Biochemist: The target is a RidA family protein, and the site is an exposed strand with its adjoining loop. The binder is a 94-residue minibinder.

Target: MMSWKFALIGAALLCATALPAAAQRVVPPGQTIFFFSGTTADPLNPAIPAGSPGRMGDTVQQTDSALNKLQGMLAAKGLGFGDVVKATVFLVADPAKGGQMDFAGLNGEWAKRFGTTDQPNRPSRSAFQITQLPLPGALVEVELIAAKQMP

Starting binder: GLVAVRIRLLGAPGARVPRAVVAVHFDADNRPTRVEYDIEIVLPDGSVERRERDVDLSDRFDPGEPRPEFTPDDSLRVYRDGGALVVEITLRFR

Predicted complex (target, then binder):
């Protein structure tokens, strides 16, 4: 019996026209487009059972972990955060913030990697709240699309 | 042009893909020339598999009549659908 599970990792609109506006990236023709699947944090406290409070950490801790994992995956392909052209971020309500999503916590960690003095590029980003992620205790999932001319 | 990447899992209902990287290489005319993928799968029993391939498309891309490429364990199709380029990766489990 054949089972179907579709996972759309991402879609990129390739535009070879017009100079970019501020905070917008244009991908020139002939580049390699890298699709990085949605990435969640590693457990902050792996000895705590799955689904129990404190295992995954709060939004700030989970954003830090997810972005560090993505940095490693980018580096394995010869890329940095400056090569990211599109990001999608899913947020879940954070119990440590009175059951509200912690958008400021996301943005604080984001700003350490994107639009810094050393790496001034920012991707087009969509960030929005969802009810729940499939991984128990996950509060953040980050999906990236990068582009670079590869030898 | 719009590019869509799909990952299909056959024979592993409930499997998760905690990490995937798919790279689609284009020439100067925006034709796809090569697809690399590196996909980690967690099966329902908790075991972990990793599927990696680097596929040269030079003789395999047929925008009018897609031709699936099959192995016992995975295949890759690259085709156009409604103006989008679709990169479809099928992973099979026993």
């Amino acid at each position: 019996m054949m089972s179907w599970k579709f996972a759309l990792i991402g879609a990129a609109l390739l535009c070879a026209t017009a100079l970019p506006a501020a905070a917008q990236r244009v991908v020139p023709p002939g580049q390699t487009i890298f699709f990085f699947s949605g990435t969640t944090a590693d457990p902050l406290n792996p000895a705590i059972p799955a689904g129990s409070p404190g295992r995954m950490g709060d939004t700030v801790q989970q954003t830090d972990s997810a972005l560090n994992k993505l940095q490693g995956m980018l580096a394995a392909k010869g890329l940095g955060f400056g090569d990211v052209v599109k990001a999608t971020v899913f947020l879940v309500a954070d119990p440590a913030k009175g059951g509200q999503m912690d958008f400021a916590g996301l943005n604080g960690e984001w700003a350490k990697r994107f639009g810094t003095t050393d790496q001034p590029n920012r991707p087009s980003r969509s960030a929005f709240q969802i009810t729940q992620l499939p991984l128990p205790g996950a509060l953040v999932e980050v999906e990236l699309i990068a582009a670079k001319q590869m030898p | 042009g719009l590019v869509a990447v799909r990952i299909r899992l056959l024979g592993a209902p409930g499997a998760r893909v905690p990490r995937a990287v798919v790279a689609v290489h284009f020439d100067a005319d925006n034709r796809p020339t090569r697809v690399e993928y590196d996909i980690e799968i967690v099966l329902p029993d908790g075991s972990v598999e990793r599927r990696e391939r680097d596929v040269d498309l030079s003789d395999r891309f047929d925008p009018g009549e897609p031709r699936p490429e099959f192995t016992p364990d995975d295949s890759l199709r690259v085709y156009r659908d409604g103006g989008a380029l679709v990169v479809e990766i099928t992973l099979r489990f026993r």

How do they meet?

Structural biologist: Every structure and binding effect here is a computed estimate, not a measurement. The binder's second strand, around Ala20 to Phe26, pairs backbone to backbone with target residues Gln31 to Ser37.

Biochemist: The first round is D27M, at a loop aspartate grazing target Gly30. Does it gain or lose affinity?

Structural biologist: It loses predicted affinity. Methionine grazes the same glycine, so the contacts don't explain why.

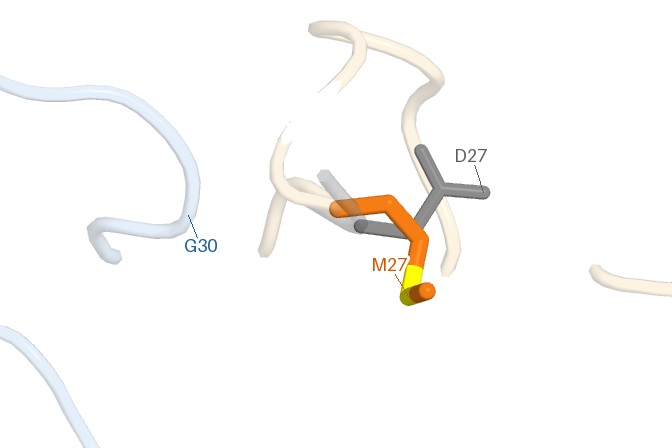
D27M beside target Gly30, with the old side chain gray, the new one orange and target residues blue. Only one of the repeated predictions is pictured each time, with dashes for its possible hydrogen bonds; some don't hold up in repeat predictions, and the text doesn't count them.

Biochemist: Binder Val22 pairs its backbone with target Phe35. Is V22M bad news?

Structural biologist: Neither good nor bad, as modelled. Methionine adds packing against that ring and the pose shifts, but the parent sequence, our best so far, stays.

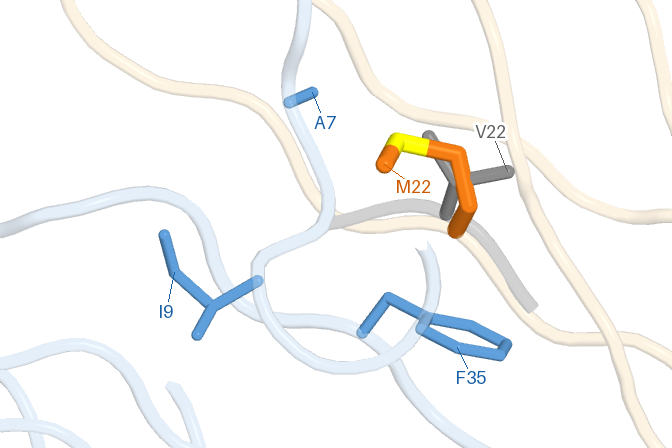
V22M with target Ala7, Ile9 and Phe35.

Biochemist: Binder Ala20 hydrogen-bonds through its backbone to target Ser37. Would A20E bind any differently?

Structural biologist: Yes, more weakly in the prediction. Glutamate keeps those bonds and rests against the serine, so perhaps its charge is unwelcome.

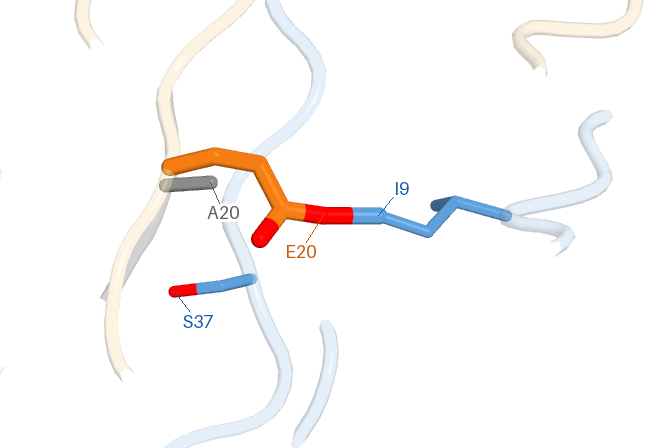
A20E with target Ile9 and Ser37.

Biochemist: V22Y, again opposite target Phe35, would impair recognition. True?

Structural biologist: True, as predicted. Tyrosine contacts that ring, but the binder shifts and its Val3 leaves it. Accommodating the bulk may cost more than a new salt bridge, binder Asp38 to target Lys77, repays.

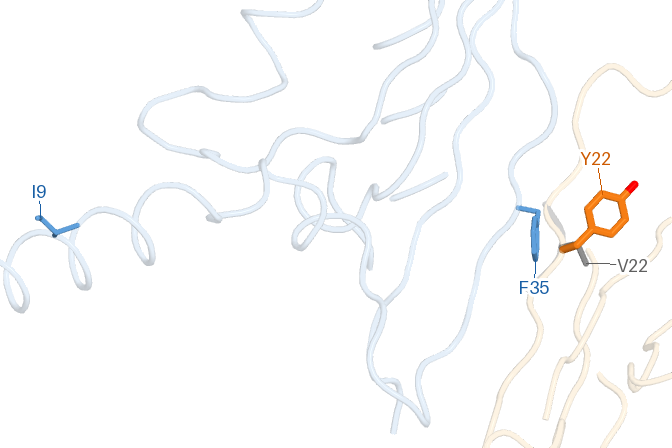
V22Y with target Ile9 and Phe35.

Biochemist: Binder Val24 pairs with the backbone of target Ile33. How does V24I rank against the parent sequence?

Structural biologist: Level in predicted binding, so it isn't kept. Isoleucine reaches target Phe35 without evident benefit.

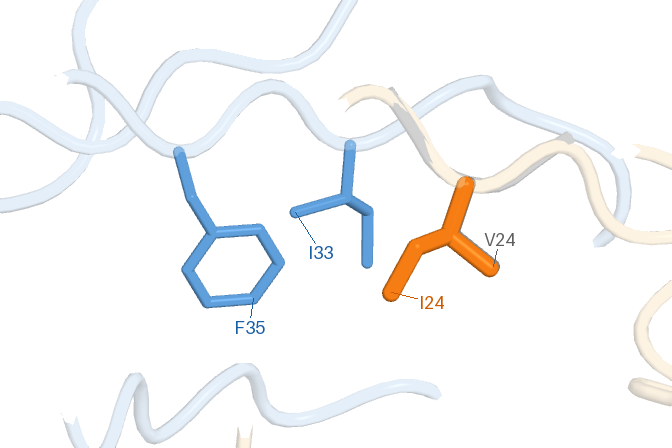
V24I with target Ile33 and Phe35.

Biochemist: Tell me whether A20Y, replacing the alanine bonded to target Ser37, gains or loses affinity.

Structural biologist: It gains predicted affinity and becomes the parent sequence. Tyrosine retains the backbone bonds and lies against target Phe35, Phe36 and Ser37, probably covering surface that alanine leaves exposed.

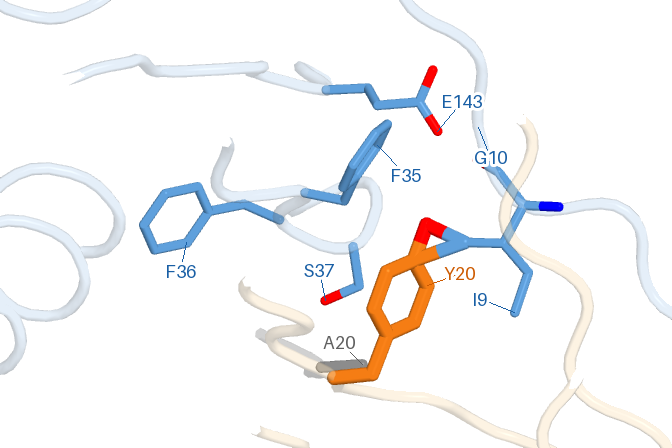
A20Y with target Phe35, Phe36, Ser37 and Glu143.

Biochemist: In F26L/E69R/D74S, binder Phe26 pairs with target Gln31 and touches Ile33; the other two, in loops, lack steady contacts. Is that bad news?

Structural biologist: No, the prediction is good news, and all three carry forward. The pose shifts, and leucine keeps the backbone bond while the loop residues still lack steady partners. This round cannot apportion credit.

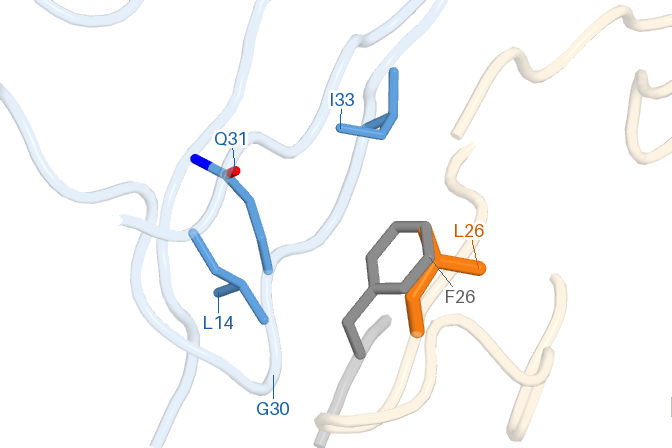
F26L with target Gly30, Gln31 and Ile33.

Biochemist: Would L2V/H25T/D27R bind differently? Binder Leu2 brushes target Ile9 and Gly10, His25 packs and hydrogen-bonds with target Thr32, and Asp27 grazes target Gly30.

Structural biologist: Yes, weaker binding is expected. Threonine keeps the hydrogen bond without the packing, valine has no steady contact, and arginine still grazes the glycine. The lost packing may matter, but it isn't isolated.

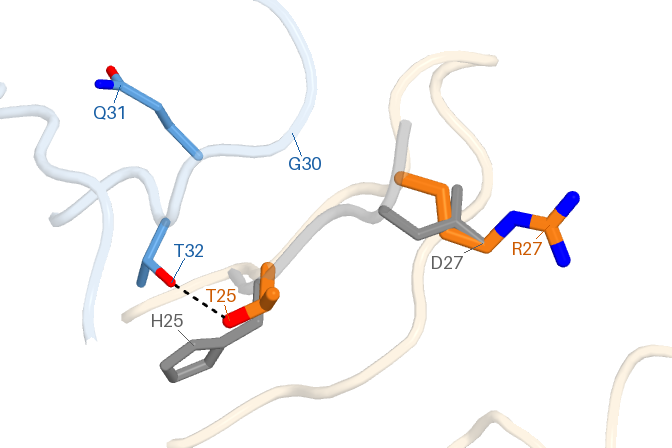
H25T and D27R with target Gly30, Gln31 and Thr32.

Biochemist: R6H/V24I/D27N changes first-strand Arg6, which rests on target Trp4, and the residues by target Ile33 and Gly30. It would impair recognition. True?

Structural biologist: True, by prediction. Isoleucine reaches target Phe35 and asparagine makes a backbone bond to Gly30, but histidine loses the tryptophan. The shifted pose also pulls binder Tyr20 off both target phenylalanines, a plausible cost.

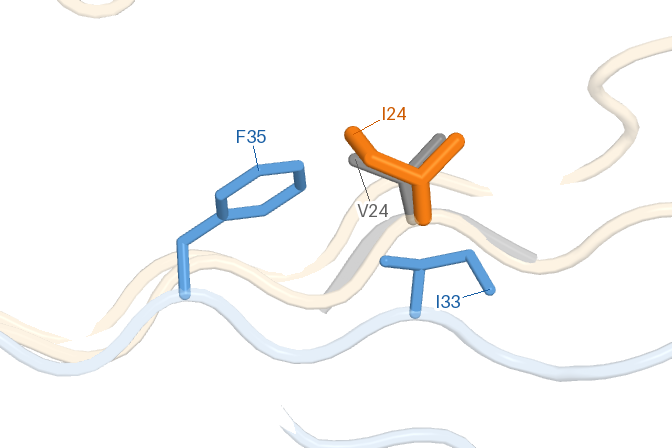
V24I with target Ile33 and Phe35.

Biochemist: How does A4M/V22N/D27T rank? Binder Ala4 skims target Ala7, Val22 pairs with target Phe35, and Asp27 borders target Gly30.

Structural biologist: Far below the parent sequence in predicted binding. The binder cannot be placed reliably, so there are no contacts to interpret. Asparagine suits strands poorly and might disturb the pairing, though any of the three could contribute.

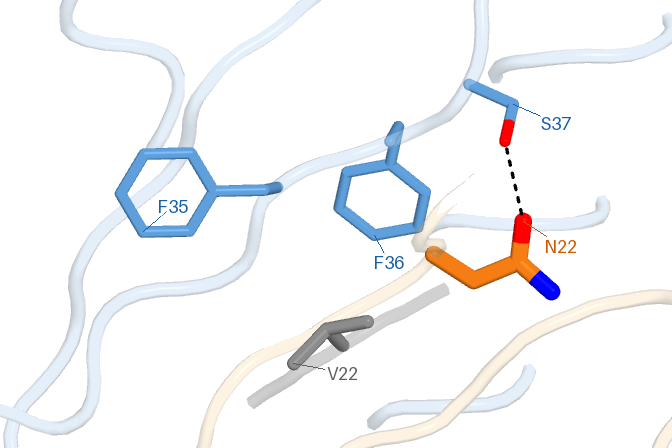
V22N with target Phe35, Phe36 and Ser37.

Biochemist: Binder Arg8, on the first strand, just reaches target Met2. Does R8N gain or lose affinity?

Structural biologist: Neither; computed affinity is about unchanged, and arginine stays. In a shifted pose, asparagine skims target Trp4, Lys5 and Phe6, probably too lightly to matter.

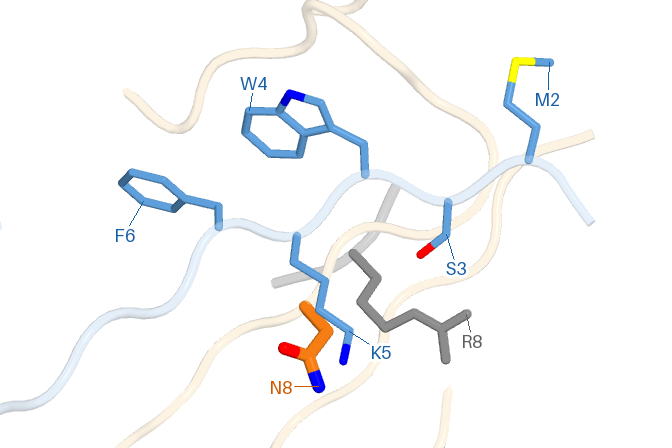
R8N with target Met2 through Phe6.

Biochemist: Binder Val21 nestles against target Phe36 and the helix residue Lys77. Is V21F bad news?

Structural biologist: Yes, very bad for predicted binding. Phenylalanine keeps both partners, but the binder moves. Its Ile7 and Val22 gain target Phe35, while its Tyr20 loses both phenylalanines. The ring seems too large here.

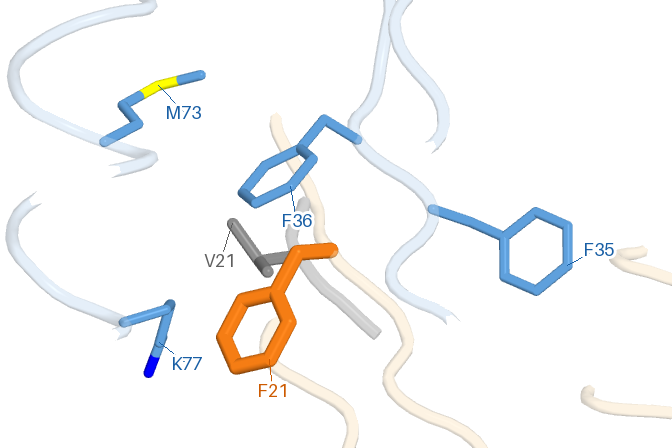
V21F with target Phe35, Phe36, Met73 and Lys77.

Biochemist: Binder Pro18, early in the second strand, lightly touches target Ser37 and Gly38. Would P18K bind differently?

Structural biologist: Yes, more strongly as modelled, and it joins the parent sequence. Lysine has no steady target contact, but binder Tyr20 now hydrogen-bonds to target Glu143. Removing proline's constraint may let the strand settle better.

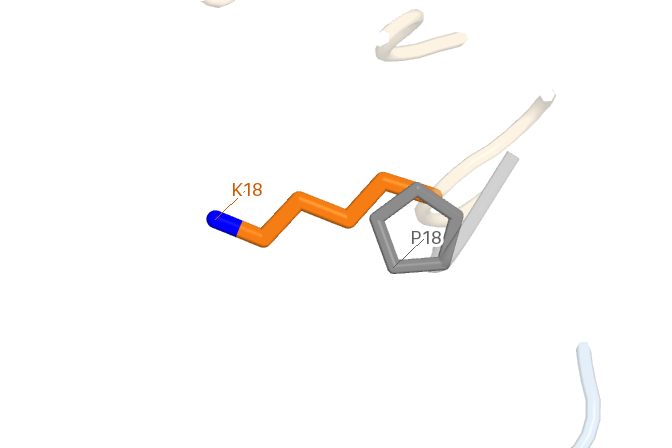
P18K, with no target residue close enough to draw.

Biochemist: Binder Ser75, on the fifth strand, grazes target Phe35. S75G would impair recognition. True?

Structural biologist: True, according to the prediction. The light contact persists and explains nothing; glycine may loosen the strand.

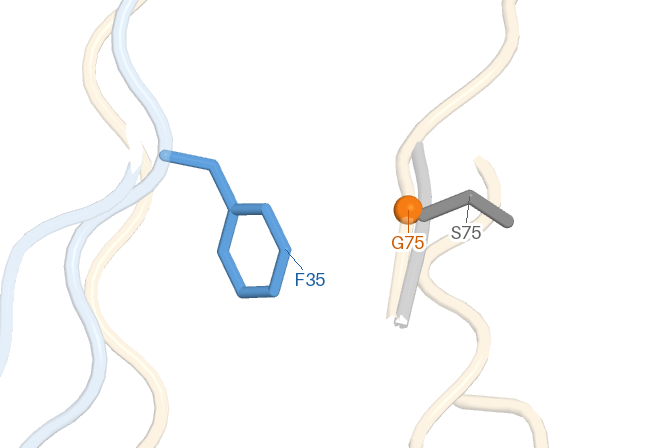
S75G with target Phe35.

Biochemist: How does R19S/Y20F/F70L rank? Binder Arg19 leans on target Met73, Tyr20 bonds to target Glu143, and loop residue Phe70 covers target Val27 and Ile33.

Structural biologist: Below the parent sequence in predicted binding. The pose shifts, and although phenylalanine preserves the aromatic packing, it lacks the hydroxyl for target Glu143. Contacts with target Met73 and Val27 also go, so the blame may be shared.

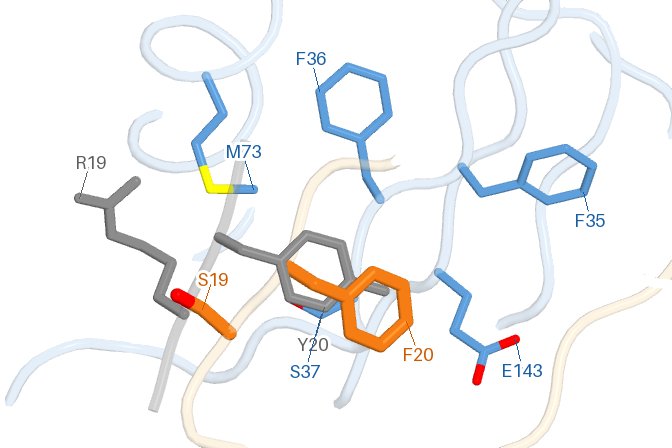
Y20F and R19S with target Phe35, Phe36, Ser37, Met73 and Glu143.

Biochemist: Binder Leu26 now touches target Ile33 besides pairing with Gln31. Does the reversion L26F gain or lose affinity?

Structural biologist: It loses a great deal of predicted affinity. Local contacts survive, but the binder shifts, separating its Pro72 from target Val85 and its Leu91 from target Phe35. In this parent sequence, the smaller leucine apparently lets distant parts seat.

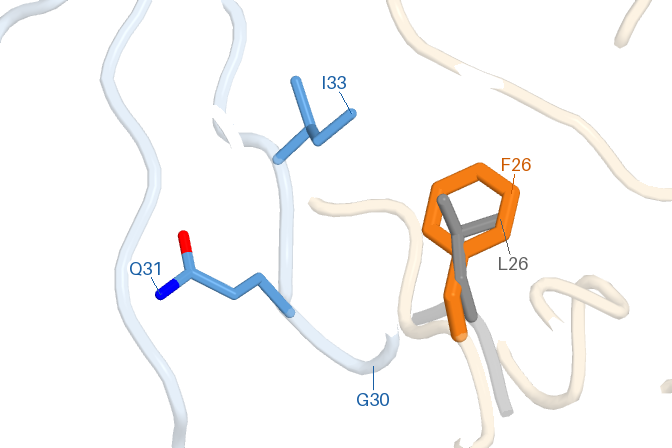
L26F with target Gly30, Gln31 and Ile33, the old binder laid onto the new pose.

Biochemist: Is L91M, at that sixth-strand leucine against target Phe35, bad news?

Structural biologist: Yes, predicted binding suffers. Methionine makes no steady contact, and in the altered pose binder Val3, Val5 and Val24 meet that ring instead. Binder Phe70 loses its packing and Tyr20 its bond to target Glu143, suggesting that branched leucine supports a better fit.

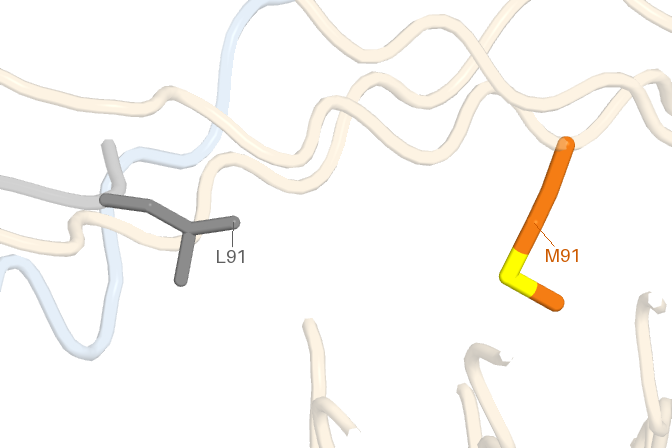
L91M, the old binder laid onto the new pose, with no target residue close enough to draw.

Biochemist: Binder Asp27 now shares a backbone hydrogen bond with target Gly30. Would D27E bind differently?

Structural biologist: Yes, more weakly by prediction. That bond goes as the pose shifts. Binder Val3 and Val5 gain target Phe35, but binder Asn30 loses target Pro29 and Gly30, and Tyr20 loses target Glu143. With charge unchanged, the extra length probably unsettles the loop.

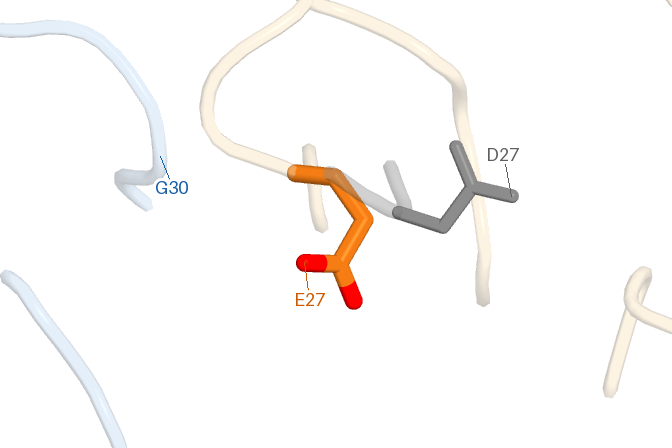
D27E with target Gly30, the old binder laid onto the new pose.

Biochemist: Which design is best overall?

Structural biologist: The one carrying P18K/A20Y/F26L/E69R/D74S, predicted to bind far better than the start, with a confidently modelled interface.

Its sequence: GLVAVRIRLLGAPGARVKRYVVAVHLDADNRPTRVEYDIEIVLPDGSVERRERDVDLSDRFDPGEPRPRFTPDSSLRVYRDGGALVVEITLRFR

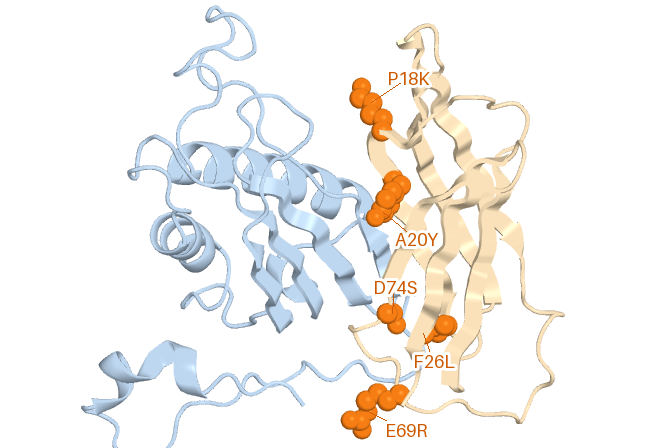
The final complex, target pale blue and binder pale orange, with side chains that differ from the start as orange spheres.

Biochemist: What does this target want from a binder?

Structural biologist: The predictions favor backbone pairing along target Gly30 to Ser37, with carefully sized side chains. On the binder, that means tyrosine at 20 for aromatic packing and a hydrogen bond, compact valine at 21, and leucine at 26. Aspartate stays at 27, since every variant replacing it fares worse, though several carry other substitutions.

Around that strand, binder Leu76, Ile89 and Leu91 give target Phe35 a hydrophobic surround, while binder Phe70 covers target Val27 and Ile33. Binder Arg69 and Ser74 end up against target Val26 and Phe35 respectively, though their separate worth is unknown.

The predictions disfavor aromatic bulk at binder positions 21, 22 and 26, glutamate at 20, glycine at 75 and methionine at 91. An added contact is no assurance of improvement, especially when the binder shifts and gives up others.